# Designing a minibinder against the helices of FliJ

An arginine juts from one helix of the bacterial flagellar protein FliJ, offering a binder both a charged tip and a long stem to lean on. Our starting design, a 94-residue minibinder, lays two helices along FliJ, across this arginine and the surface around it.

Target sequence: MSSLNSLTVAVDVASRKRDAARKVLQDALAAQQAARAQLDQLEDYARETESRWGMKADTAMQPEVMYHHYQFMNRLGHAASIQTGVVSDQAGRVENAQRALLEAELRLTSLRKVVDKRRHDLELQQMRRDQKQTDERAALQYRTASQGPQGQEY

Starting binder: HMTVEELELNIAENESLVRLAKTFLALIDGAARGTRADARRAGAGNGPAQRDYRRKLRGLKRRAEGMIALIREFQASVRELKRALARERRRVAA

Predicted structure:
Amino acid sequence: MSSLNSLTVAVDVASRKRDAARKVLQDALAAQQAARAQLDQLEDYARETESRWGMKADTAMQPEVMYHHYQFMNRLGHAASIQTGVVSDQAGRVENAQRALLEAELRLTSLRKVVDKRRHDLELQQMRRDQKQTDERAALQYRTASQGPQGQEY
Amino acid sequence: HMTVEELELNIAENESLVRLAKTFLALIDGAARGTRADARRAGAGNGPAQRDYRRKLRGLKRRAEGMIALIREFQASVRELKRALARERRRVAA
């Protein structure tokens, strides 16, 4: 198995790993967006609830009504705090996926450069062999023509 | 002392939050599944990464337990408010 063939296989493997890392990042971003959308829904619900309360606050309110409102809003805030933590945890997952993709891209780029250099070196080696054969043939023709009786100009 | 109308509104609001909190539990469960998938991709031989993923999974478990506790609180409030609503309806009808 040639060195170039083995390197080409390595590039293909690295390319597939980079594509897999890209999919992981896309999935992590989608999950983060879904979690943010649900947090936004909760926050919208909290604002709607506060607005309804604000309209009622223009009238005299009984302590029991105030107690239930504050307890409800406190529990809503606790739910929002929990969900904010989930969104924050998802940011770490996205960061890890981004780093994995960068590492896979750098490895792929590095392997492609190695393949390109090896291909170039092989082309140079072939050009040198071809040049050497041409020079040896010309030198032999020159020596034959200058020493022998059958010198040919072409 | 709350009116029938105020009791009905509070019951509906707490029931709506039960439904919303259950959807948040589904998202926490999805995040845990994603974190377990990340742990599998990192491989068992990567000890530091596995410790990090175990830490994240413990955090997600705590968040799920907190959300479950909140759901129980909302449901307990609904039960209390329904008892109060029944009493208030009897008082007004008398």
């Amino acid at each position: 198995m040639s060195s170039l063939n083995s390197l080409t296989v390595a590039v293909d493997v690295a390319s597939r790993k980079r594509d897999a890392a890209r999919k992981v990042l896309q999935d992590a971003l989608a999950a983060q967006q879904a979690a943010r959308a649900q947090l936004d829904q909760l926050e919208d619900y909290a604002r709607e609830t506060e607005s309804r309360w604000g309209m009622k606050a223009d009238t005299a309110m009984q302590p029991e009504v105030m107690y239930h409102h504050y307890q409800f809003m406190n529990r809503l805030g606790h739910a929002a705090s929990i969900q904010t933590g989930v969104v924050s945890d998802q940011a770490g997952r996205v960061e890890n996926a981004q780093r994995a993709l960068l590492e896979a891209e750098l490895r792929l780029t590095s392997l492609r450069k190695v393949v390109d250099k090896r291909r170039h070196d092989l082309e140079l080696q072939q050009m040198r062999r071809d040049q050497k054969q041409t020079d040896e043939r010309a030198a032999l023709q020159y020596r034959t023509a200058s020493q022998g009786p059958q010198g040919q100009e072409y | 002392h709350m009116t029938v109308e105020e009791l009905e509104l509070n019951i509906a609001e707490n029931e709506s939050l039960v439904r919303l909190a259950k959807t948040f539990l589904a998202l926490i469960d999805g995040a845990a599944r994603g974190t377990r998938a990340d742990a599998r991709r990192a491989g068992a031989g990567n000890g530091p990464a596995q410790r990090d993923y175990r830490r994240k999974l413990r955090g997600l478990k705590r968040r799920a337990e907190g959300m479950i506790a909140l759901i129980r609180e909302f449901q307990a409030s609904v039960r209390e408010l329904k008892r109060a609503l029944a009493r208030e309806r009897r008082r007004v009808a008398a």

Nothing here has been assayed: every structure and every effect on binding is a model's prediction. Each candidate edits the working design, the best binder so far, and is compared with it.

## 1. N14R and L70S

Together, the N14R and L70S substitutions sharply reduce predicted affinity for the target. Beforehand, the binder's Asn14 grazes target Phe72, while its Leu70, on the second helix, nestles against target Arg75, His78 and Ala79. Afterward, the binder cannot be placed reliably. Losing the leucine's packing is a plausible cause, but this candidate cannot separate the two edits.

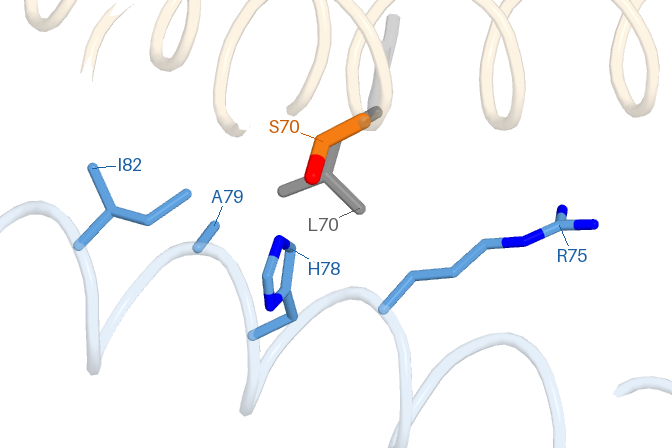
L70S, with the old side chain in gray, the new one in orange, and target Arg75, His78, Ala79 and Ile82 in blue. These views use one predicted model apiece and draw its polar contacts as dashes; the discussion ignores those that don't recur across predictions.

## 2. L70Q

When you put L70Q into the binder, predicted affinity falls steeply. No dependable bound arrangement emerges. Glutamine has the length to reach target Ala79 and its neighbors, but its polar amide is probably a poor substitute for leucine's hydrocarbon there.

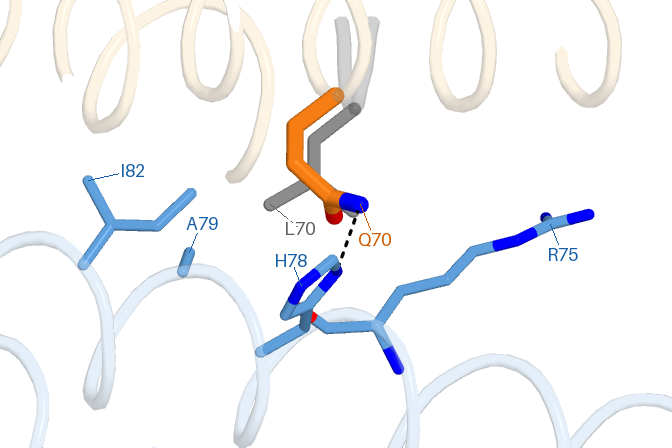
L70Q beside target Arg75, His78, Ala79 and Ile82.

## 3. G66K

Now, when it comes to G66K, modelled binding stays about where it was. On the binder's second helix, glycine hardly reaches target Ile82, whereas lysine rests against it. The added contact brings no clear benefit, so Gly66 stays.

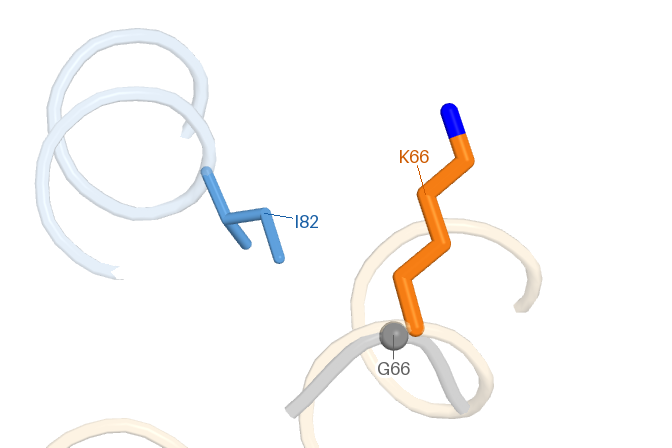
G66K beside target Ile82.

## 4. R63K

The R63K substitution enhances predicted affinity. Like the arginine, this second-helix lysine lies against target Ile82 and Gly85 and forms a salt bridge with Asp89, though it gives up Val86. These contacts do not explain the gain. Lys63 joins the working design.

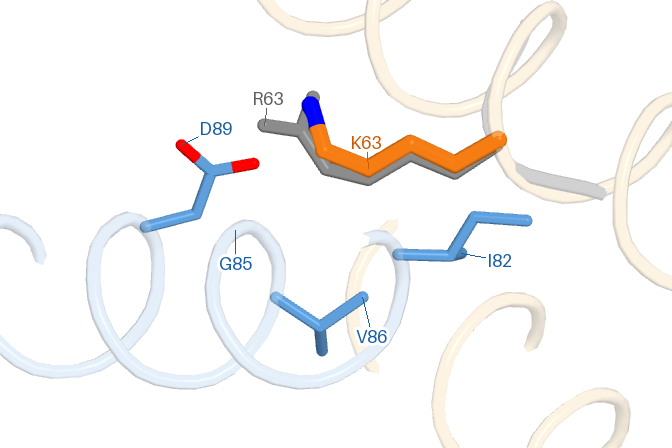
R63K with target Ile82, Gly85, Val86 and Asp89.

## 5. N14V

Put N14V into the binder, and computed affinity plunges. In the working design, Asn14 on the first helix sits against target Phe72; with valine, the model finds no convincing complex. Valine branches close to the backbone and has no polar group, so either shape or chemistry could be responsible.

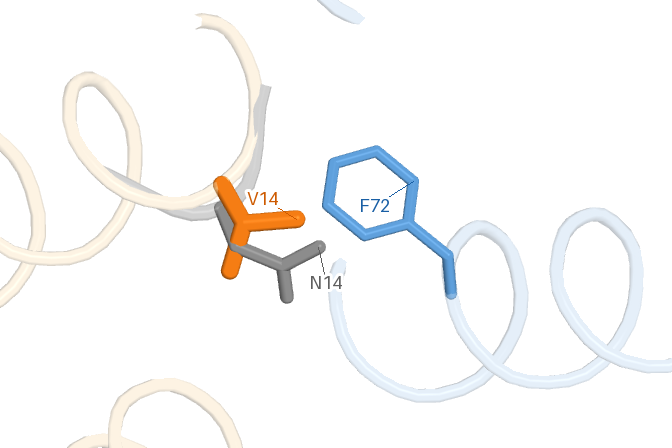
N14V beside target Phe72.

## 6. F24L

With F24L, predicted binding gets better. Leucine touches the same target residues as the first-helix phenylalanine it replaces, Gln38, Leu42 and Gln83, although binder Leu27 loses touch with target Ala35. A smaller side chain may fit more comfortably between the glutamines. The edit carries forward.

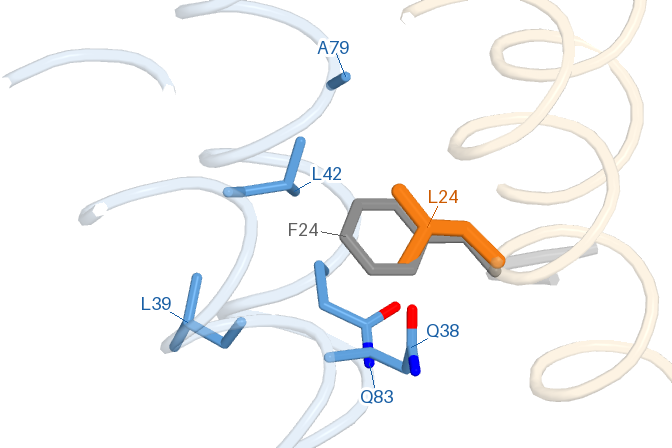
F24L among target Gln38, Leu39, Leu42, Ala79 and Gln83.

## 7. T23F

The T23F substitution reduces expected affinity. Thr23, on the binder's first helix, leans on target Gln38, but the larger phenylalanine only brushes it. The ring seems to find no useful seat beside this polar residue.

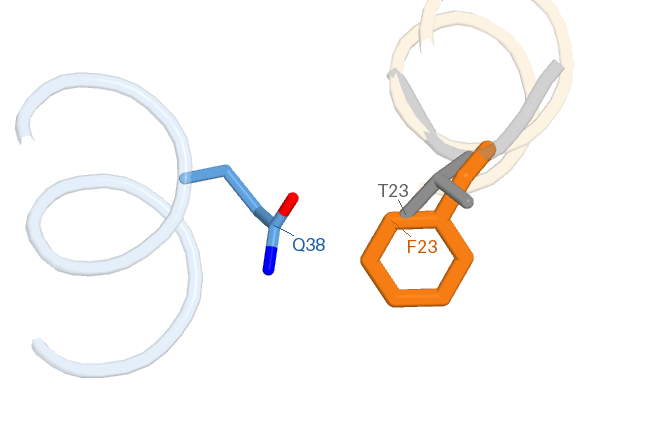
T23F beside target Gln38.

## 8. K56S

When you put K56S into the binder, predicted affinity holds. The second-helix lysine only skims target Asn96, while serine hydrogen-bonds to target Asp89. Binder Leu60 also settles against Asp89, but binder Lys63 trades its salt bridge for contact with target Val86, and binder Thr23 leaves target Gln38. Gains and losses may cancel, and the edit is not kept.

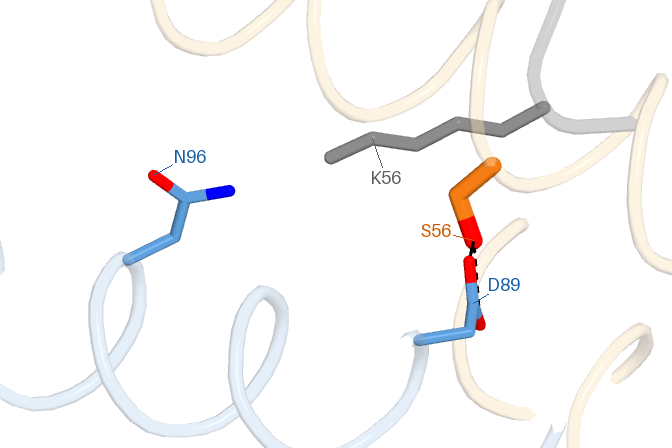
K56S with target Asp89 and Asn96.

## 9. I28Q

As for I28Q, modelled binding gets worse. Both side chains reach from the binder's first helix to target Val86. Valine's side chain offers an amide no hydrogen-bond partner, which likely makes the oily isoleucine a better match.

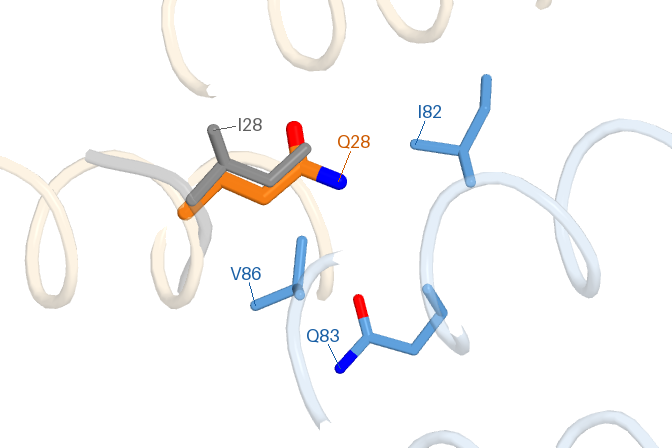
I28Q near target Ile82, Gln83 and Val86.

## 10. E13V

The E13V substitution greatly reduces predicted affinity. Glu13, on the binder's first helix, forms a salt bridge with target Arg52, makes a backbone hydrogen bond to target Tyr45 and lies against target Phe72. With valine, the binder's placement becomes uncertain. A short, nonpolar side chain presumably cannot replace glutamate's reach and polarity.

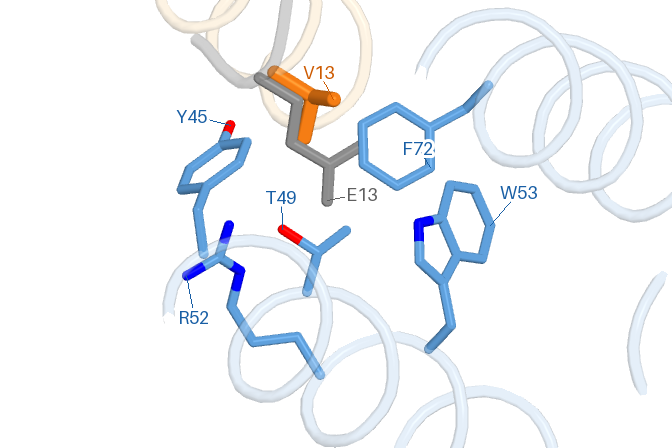
E13V with target Tyr45, Thr49, Arg52, Trp53 and Phe72.

## 11. M67I

Put M67I into the binder, and computed affinity falls. Methionine stretches from the second helix across target Ala79 and Ile82, while isoleucine keeps only Ile82. A new contact between binder Leu20 and target Gln41 apparently cannot make up for the shorter reach.

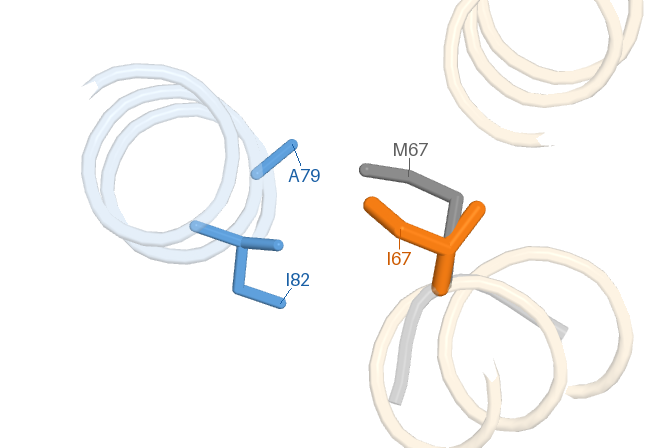
M67I beside target Ala79 and Ile82.

## 12. L60Y

When it comes to L60Y, predicted binding is essentially unchanged. On the second helix, tyrosine rests on target Asp89, which leucine scarcely reaches. Binder Lys63 regains target Val86, but binder Leu24 loses target Leu42, perhaps an even trade. The working design keeps Leu60.

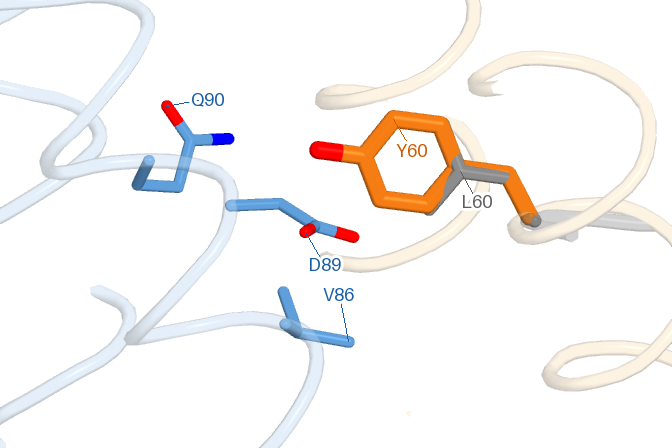
L60Y near target Val86, Asp89 and Gln90.

## 13. D38H

The D38H substitution severely reduces modelled affinity. The binder's Asp38, on its first helix, makes a salt bridge with target Arg93, and the histidine version yields no trustworthy complex. Histidine lacks aspartate's negative charge, which suggests that this pairing helps hold the helix in position.

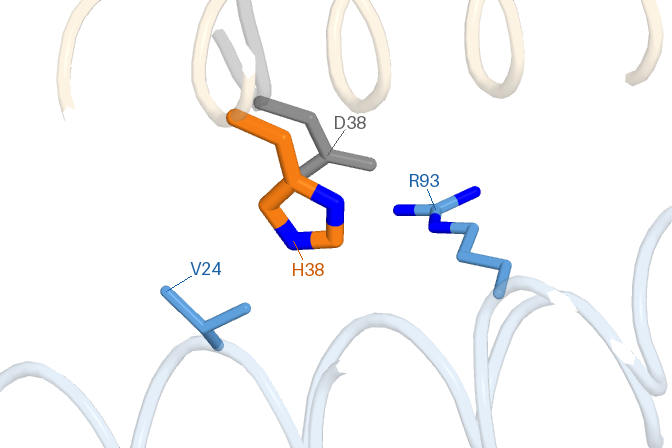
D38H with target Val24 and Arg93.

## 14. S16P

When you put S16P into the binder, predicted affinity rises. Serine makes only glancing contact with target Tyr45, while proline sits against it. Along the same first helix, binder Leu9 gains target Trp53 and Lys56, binder Asn10 hydrogen-bonds to the backbone of target Val65, and binder Glu13 loses its salt bridge to target Arg52.

Proline often disrupts helices, but its ring also pairs well with aromatic side chains. That pairing, or a small shift of the helix, may account for the gain. Pro16 is kept.

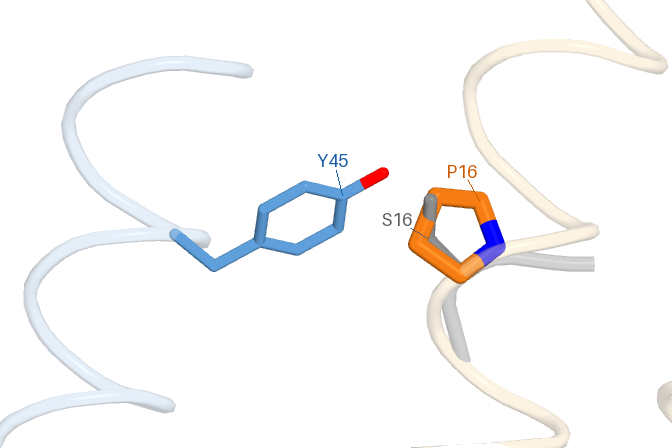
S16P beside target Tyr45.

## 15. L70Q

With L70Q in the updated working design, expected binding gets far worse. Where leucine covers target Arg75, His78 and Ala79, glutamine retains only His78. The binder's other helix suffers too: its Asn10, Glu13 and Pro16 lose contacts with target Val65, His69 and Tyr45, respectively. Together with candidate 2, this suggests that Leu70 helps seat the whole binder.

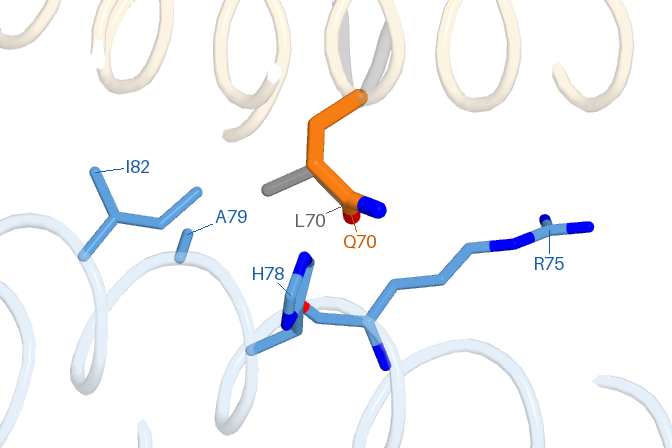
L70Q with target Arg75, His78, Ala79 and Ile82.

## 16. L17A and L24T

The L17A and L24T substitutions together enhance predicted affinity. Both lie on the binder's first helix. Leu17 touches target Tyr45, Phe72 and Leu76, whereas alanine keeps only Phe72. At binder position 24, threonine gives up leucine's contact with target Leu42 but hydrogen-bonds to target Gln38 and Gln83.

Elsewhere, binder Glu13 gains target Thr49 and binder Leu20 makes a backbone hydrogen bond to target Gln38, while binder His1 loses its bond to target Glu64. Smaller side chains and new polar bonds may let the helix settle better, though neither edit can take the credit alone. Both are kept.

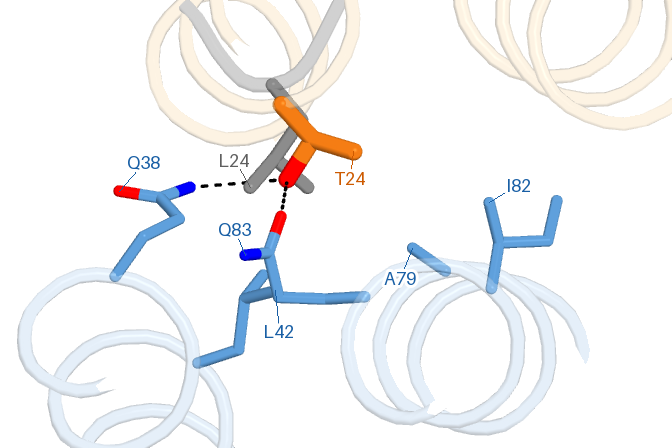
L24T among target Gln38, Leu42, Ala79, Ile82 and Gln83.

## The resulting design

Candidate 16 is the best overall, carrying S16P, L17A, F24T (by way of leucine) and R63K. It is predicted to bind far better than the start, and its interface is modelled with confidence.

Final binder: HMTVEELELNIAENEPAVRLAKTTLALIDGAARGTRADARRAGAGNGPAQRDYRRKLRGLKRKAEGMIALIREFQASVRELKRALARERRRVAA

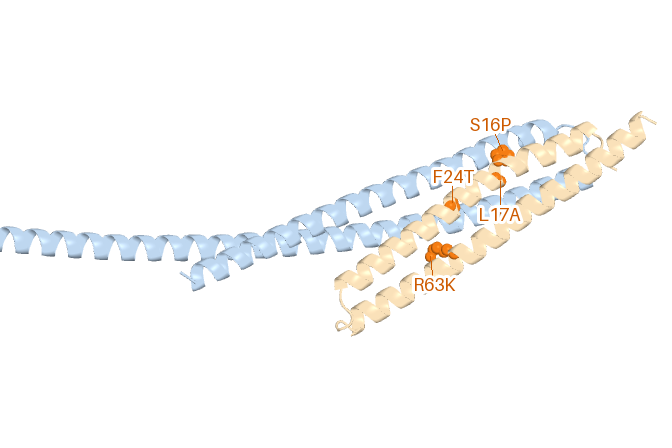
The whole final complex, with the target in pale blue, the binder in pale orange and the side chains that differ from the start as orange spheres.

## What FliJ wants from a binder

The predictions favor nonpolar side chains along the target stretch from Arg75 to Val86: the binder's Leu70 above all, the long Met67, and Ile28. They also favor keeping binder Glu13 and Asn14 near target Phe72, and the acidic binder Asp38 opposite target Arg93. In the final model, Glu13 hydrogen-bonds to target Trp53 and His69, so its value seems to go beyond its original salt bridge. Binder Glu73, Phe74 and Ser77 surround the jutting target Arg75, though no candidate tests them.

Elsewhere on the binder, the predictions prefer lysine to arginine at 63, proline at 16 against target Tyr45, and alanine at 17 combined with a small hydrogen-bonding threonine at 24, between the target's glutamines.

They argue against glutamine at binder position 28 or 70, valine at 13 or 14, histidine at 38 and isoleucine at 67. Extra bulk alone earns little: it leaves predicted binding about level at 60 and 66, and lowers it at 23.